Mutations in a minibinder against a Pseudoduganella PEP-CTERM protein

The starting design is a 67-residue minibinder that lays its fourth strand alongside a strand of its target, a PEP-CTERM protein-sorting domain-containing protein from Pseudoduganella. All structures and binding outcomes here are predictions, with no experimental measurements behind them.

Target sequence: MKLFSKLAAAAVCALAASTASADFLDSHISFHNDVIYHSFILEQSGGLTAWTDSYGLDPADPANFDPIVSLWREGVLVASNDDNDSIRPGEQGIYDAGFIAYGLTPGSYLFTISAYDNFALGTTLGAGFLRDGETPIVLANWCEPAGVCNPGEFVRLNWAVTPVPEPTTWAMLAAGLALAGAAARRRRG

Starting binder sequence: KFRRRRLYRDGIDTFEVAGYTIVADGATQTAYVIDSDGFTLDDIRALKARLYDEYDANFGIVFIPAQ

This is the structural model for those sequences.
Amino acid sequence: MKLFSKLAAAAVCALAASTASADFLDSHISFHNDVIYHSFILEQSGGLTAWTDSYGLDPADPANFDPIVSLWREGVLVASNDDNDSIRPGEQGIYDAGFIAYGLTPGSYLFTISAYDNFALGTTLGAGFLRDGETPIVLANWCEPAGVCNPGEFVRLNWAVTPVPEPTTWAMLAAGLALAGAAARRRRG
Amino acid sequence: KFRRRRLYRDGIDTFEVAGYTIVADGATQTAYVIDSDGFTLDDIRALKARLYDEYDANFGIVFIPAQ
Repeated sequence: MKLFSKLAAAAVCALAASTASADFLDSHISFHNDVIYHSFILEQSGGLTAWTDSYGLDPADPANFDPIVSLWREGVLVASNDDNDSIRPGEQGIYDAGFIAYGLTPGSYLFTISAYDNFALGTTLGAGFLRDGETPIVLANWCEPAGVCNPGEFVRLNWAVTPVPEPTTWAMLAAGLALAGAAARRRRG
Repeated sequence: KFRRRRLYRDGIDTFEVAGYTIVADGATQTAYVIDSDGFTLDDIRALKARLYDEYDANFGIVFIPAQ
């Protein structure tokens, strides 16, 4: 009884909180191996939806560089993507980035943004990025490995925080998997 | 990189990569690595390759640590 009442109240509060504002960062890179760093504080446990919309909707004439976005907590990789136009369909170009992270705990988080293919080299920030050792090349003189030359320097990263996890589907699947694992352990023990 | 179909699967797929359970949401192109402690860069590459093969798309990858 109390659990159902608490879940209903939490769902209502989460819906109200999810109608707050999305945040955004407008930034730029100058060189092919630049990495943008942006930190923020997550005040409550919850989820985070992130997406870029700066690549450009015409793949034959993109406006800006192909972004790779990663989210880090205390130097450990939480989420990453380089191509996802499905977070805000019709608003993102084919090589914009995006993801929906769940189960985040309160604390300091860090976004990194880099140009394709300057990927993080591992699951720790300290491992660095693929192009760190290269002599910087201004974007006006550079071609992305996918063949786009002279990309624009601008990126917009958007994100929205949801204090309670939103898609119940993955939460229900995760809960179901945990229960199945616990049941399996009991049968073995 | 080019494939004829860019089909989203409605709903959620579940499968395994490198012994880890993966929950893939085709509608938002996001995949979740369950109990992800020890998931390596090579595992990420294998997961991305699997997702390209099944969805012809690059997915966001989210790590759900063990509790």

Binder I61 and F63 pair through backbone hydrogen bonds with target S80 and V78, and binder V62 rests against target A79 and A101. The binder segment from T28 to Y32 meets target N84, S86, I100 and Y102, while L41 in the binder's first helix lies on target L121 and G122. Binder K1, K48 and N58 face the target's acidic D82 and D83. Each variant is made from, and compared with, the best design so far, called the reference.

Problem 1. What follows from K1E/Q29T, which reverses the charge of the binder's first side chain and shortens one in its third strand?

Solution. Predicted affinity falls, and the start remains the reference. K1 forms a salt bridge with target D83, and Q29 hydrogen-bonds to target N84 and S86, whereas the variant has no reliable placement. Charge repulsion and lost reach are both plausible causes, but this pair cannot separate them.

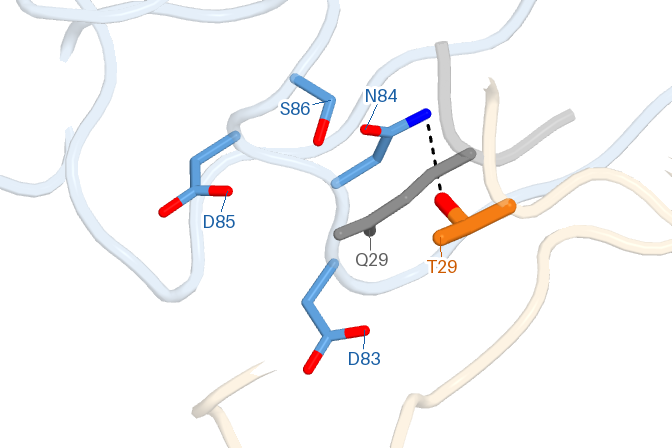
Q29T is shown with target D83, N84, D85 and S86, the old side chain in gray, the new in orange and the target residues in blue. Dashes in these pictures mark polar contacts in a single prediction; the text counts only contacts that most of the models share.

Problem 2. How does G60Y, in the binder's fourth strand, affect the complex?

Solution. The modelled interaction gets weaker, so glycine stays. G60 only grazes target S80, N81, N84, G98 and F99, and with tyrosine the binding geometry becomes uncertain. The backbones probably approach too closely here to leave room for a ring.

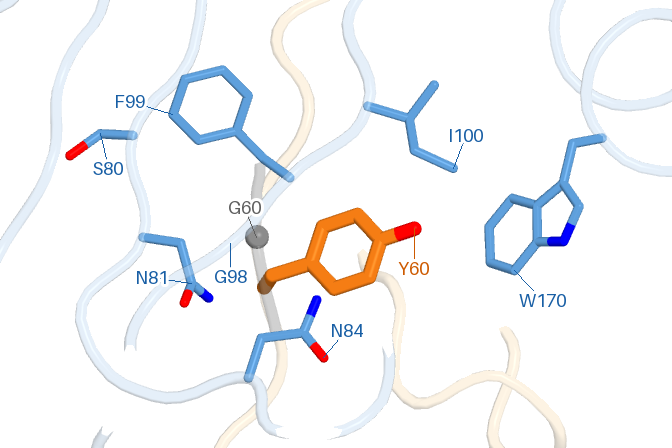
G60Y is shown with target residues including S80, N81, N84, G98 and F99.

Problem 3. F59R puts a positive charge in place of an aromatic ring in a binder loop. What is the result?

Solution. It is predicted to be tolerated, with about the same standing as the reference, and is not kept. Either residue hydrogen-bonds to target N81 through its backbone, which may explain the indifference. Binder T28 loses its contacts with target N84 and I100, and binder Q29 its backbone bond to N84, at no evident net cost.

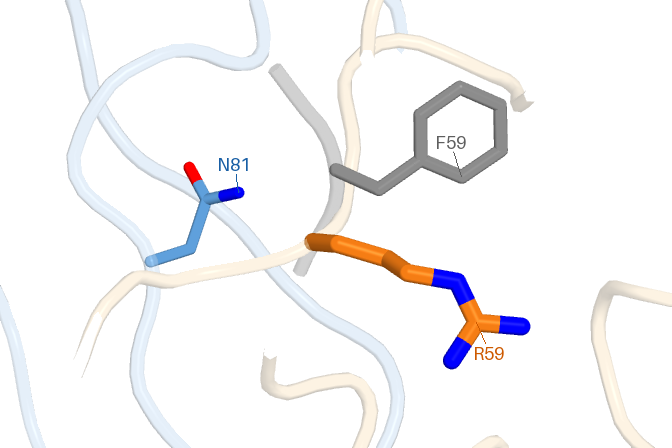
F59R is shown with target N81.

Problem 4. What does E16D do in the binder's first strand?

Solution. Predicted affinity is about unchanged, and the reference stands. E16 has no lasting contact with the target, and aspartate preserves its charge. The variant's placement is uncertain, however, so its interface cannot be assumed to be intact.

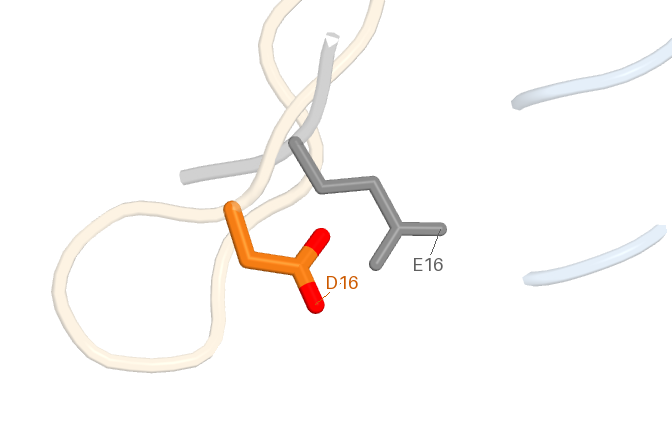
E16D is shown with no target residue near enough to draw.

Problem 5. L41I moves the branch point of a side chain in the binder's first helix. How does it fare?

Solution. Predicted affinity rises sharply, and this variant becomes the reference. Isoleucine sits against target L121 and G122 just as leucine does, while binder Q29 and F63 stop packing against target S86 and A79, respectively. Its shape may suit this nonpolar patch better, but the contacts do not explain so large a gain.

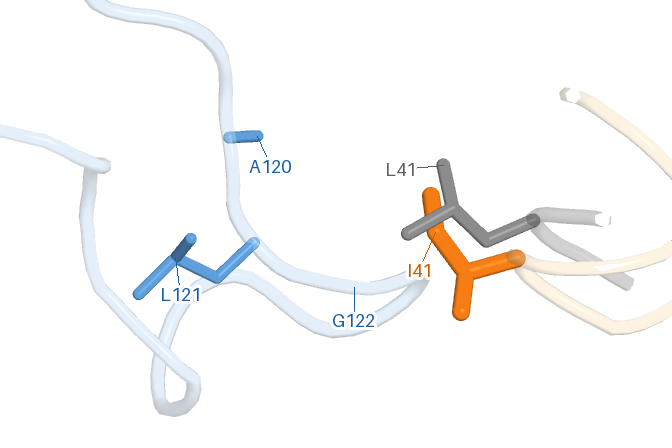
L41I is shown with target A120, L121 and G122.

Problem 6. What is the effect of Y20Q in the binder's second strand?

Solution. The variant is a much poorer predicted binder and is set aside. Y20 makes no steady target contact, yet with glutamine no dependable arrangement emerges. An effect on the binder's own fold is possible, though the contacts leave the cause open.

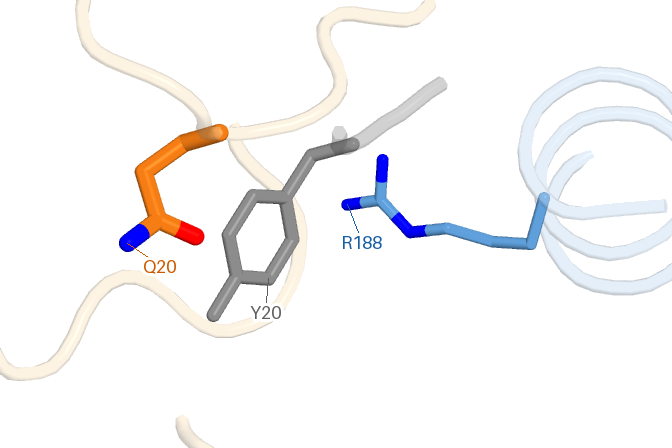
Y20Q is shown with target R188.

Problem 7. F63L exchanges a ring for a branched aliphatic side chain in the binder's fourth strand. What happens?

Solution. The modelled interaction gets much stronger, and the reference now carries L41I/F63L. Leucine keeps the backbone pairing with target V78 and the packing against target L77, gives up packing against V78, and the binder shifts position. A less bulky hydrophobic group may let the paired strands settle together more comfortably.

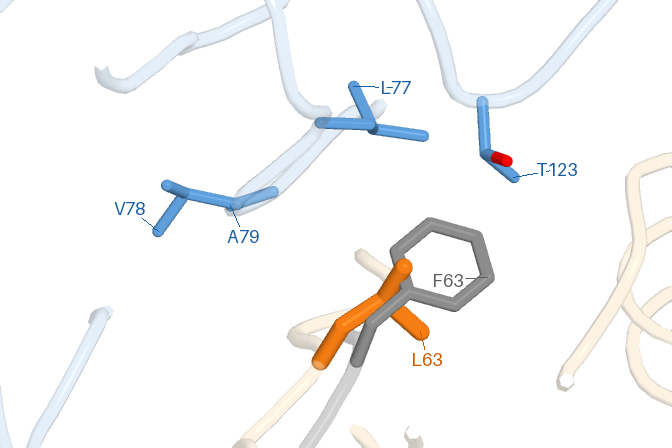
F63L is shown with target L77, V78, A79 and T123.

Problem 8. How does the binder respond to I41Q, which places an amide on its first helix?

Solution. Predicted affinity falls steeply, so isoleucine is retained. Glutamine still lies against target L121 and G122 and adds a hydrogen bond to the backbone of target A120, while binder K1 loses its packing against target D66 and D83. The new bond probably cannot repay the cost of removing water from an amide at a nonpolar patch.

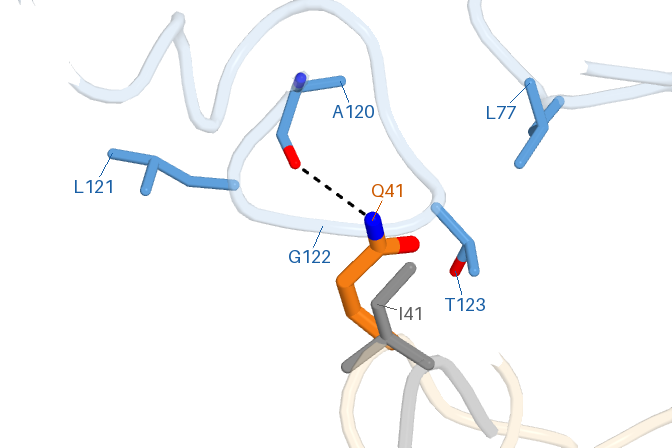
I41Q is shown with target L77, A120, L121, G122 and T123.

Problem 9. What comes of L63V, which makes this binder side chain one carbon smaller?

Solution. It is predicted to be severely damaging, and leucine stays. L63 reaches target L77, whereas the valine variant cannot be placed with confidence. Valine may be too short for that contact. Together with the result for phenylalanine, this suggests a narrow preference in size and shape.

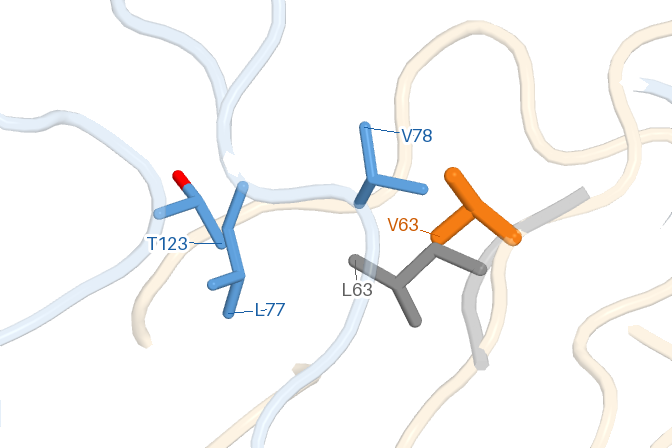
L63V is shown with target L77, V78 and T123.

Problem 10. D35I/G60H alters a binder loop and the fourth strand. How does the pair compare with the reference?

Solution. The modelled interaction gets far weaker, and neither mutation is kept. In the reference, D35 only brushes target A180 and G60 lies near target S80, N81, G98 and F99; the variant has no trustworthy pose. Crowding by histidine would agree with G60Y, but D35I may share the blame.

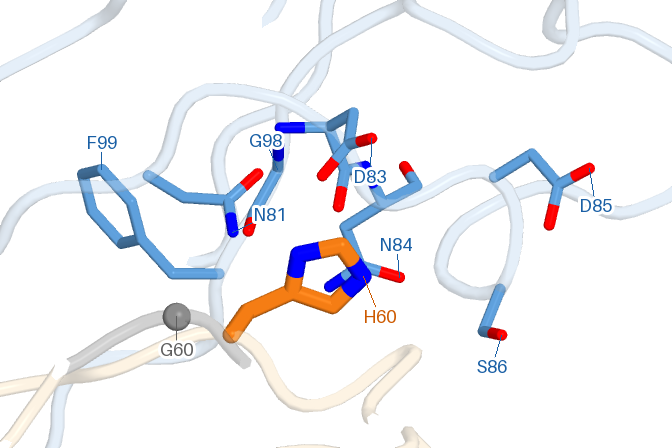
G60H is shown with the variant laid onto the earlier design's pose, beside target residues including N81, N84, G98 and F99.

Problem 11. What does Q29S, a change between polar residues in the binder's third strand, produce?

Solution. It gives a far poorer predicted binder, so glutamine remains. Serine keeps the backbone hydrogen bond to target N84 and bonds to target S86, but it loses glutamine's packing against N84 and its bond to the backbone of target D83. Binder K1 also leaves target D66. Engaging this target loop seems to take length as well as polarity, which would fit the earlier variant containing Q29T.

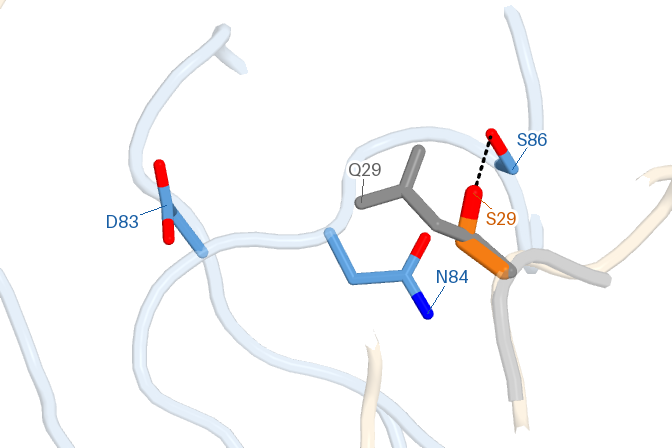
Q29S is shown with target D83, N84 and S86.

Problem 12. Both mutations in I61N/I64Y lie in the binder's fourth strand. What is their joint effect?

Solution. Predicted affinity drops a long way, and the reference is unchanged. I61 pairs with the backbone of target S80 and I64 scarcely meets target Y102, while the variant's position is unresolved. Asparagine favors strands less than isoleucine does and could loosen the pairing, but the added bulk of tyrosine cannot be ruled out.

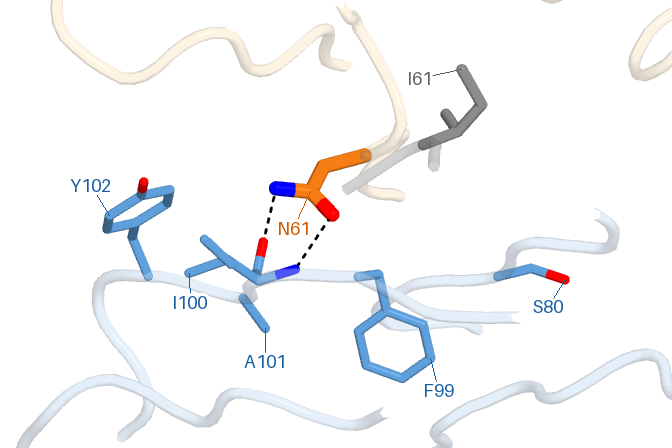
I61N is shown with target S80, F99, I100, A101 and Y102.

Problem 13. Where does Y20V/L63F, in the binder's second and fourth strands, rank?

Solution. The pair is predicted to be highly damaging and is dropped. Y20 has no persistent target contact, L63 meets target L77 and V78, and the variant yields no reliable complex to compare. L63F undoes the large gain of variant 7, so it probably contributes, while the share due to Y20V is unknown.

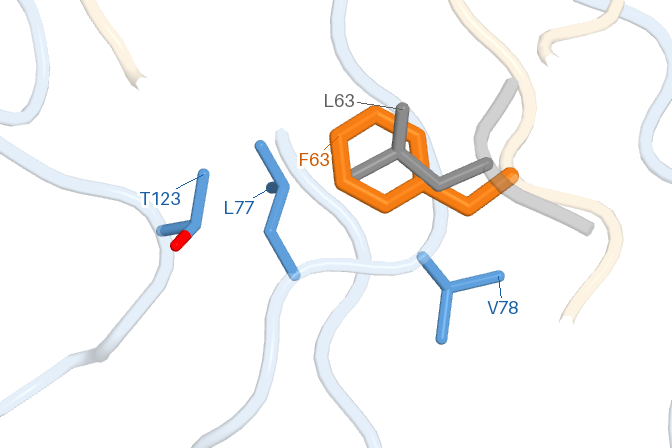
L63F is shown with the variant laid onto the earlier design's pose, beside target L77, V78 and T123.

Problem 14. Y20R/N58D adds a positive charge to the binder's second strand and a negative one to a loop. What results?

Solution. The pair is predicted to be advantageous, and both mutations join the reference. Arginine, like the tyrosine it replaces, has no steady target contact. N58 hydrogen-bonds to target D82 and D83 and, through its backbone, to target N81. D58 instead bonds to the backbone of D82 and D83 and still packs against D83.

This brings like charges together, and binder K48 loses its salt bridge to target D82 while binder K1 stops packing against target D83. A carboxylate accepts hydrogen bonds from backbone amides well, which might outweigh these costs. Neither mutation is tested alone, however, so neither can take the credit.

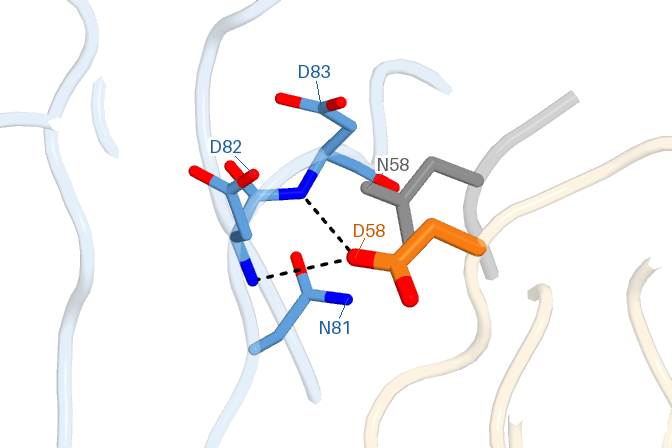
N58D is shown with target N81, D82 and D83.

Problem 15. How does T40H, in the loop before the binder's first helix, perform?

Solution. The modelled interaction gets weaker, and threonine is kept. Both residues only skim target T123, and binder R3 gains packing against target D83. These contacts do not account for the decline.

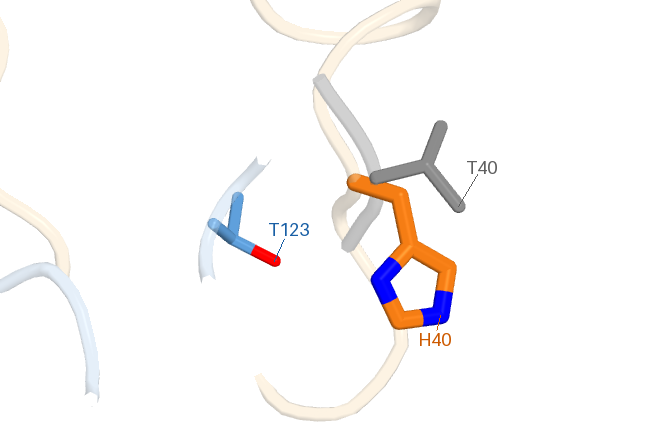
T40H is shown with target T123.

The best design overall is variant 14, which carries Y20R/L41I/N58D/F63L. It is a far better predicted binder than the start, and its interface is modelled with confidence.

Final binder sequence: KFRRRRLYRDGIDTFEVAGRTIVADGATQTAYVIDSDGFTIDDIRALKARLYDEYDADFGIVLIPAQ

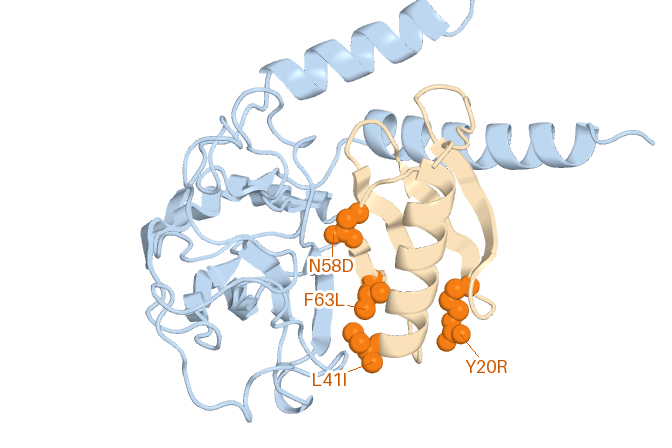
The whole final complex is shown with the target in pale blue, the binder in pale orange and the side chains that differ from the start as orange spheres.

For this target, the predictions favor a binder strand whose positions 61 and 63 pair with the backbone of target S80 and V78, with a hydrophobic V62 over target A79 and A101. Binder position 63 does best with leucine against target L77, ahead of phenylalanine or valine. Binder position 41 does best with isoleucine against target L121 and G122, ahead of leucine or glutamine.

At the target's polar loop from D82 to S86, the predictions favor the long amide of binder Q29, and aspartate at binder position 58 when accompanied by R20. Binder T28 and Y32 add contacts with target N84, I100 and Y102, although no alternatives are tested there, and binder position 59 contributes through its backbone. The predictions argue against rings in place of binder G60, short side chains at 29, glutamine at 20 or 41, histidine at 40 and, more tentatively, residues that weaken the pairing strand.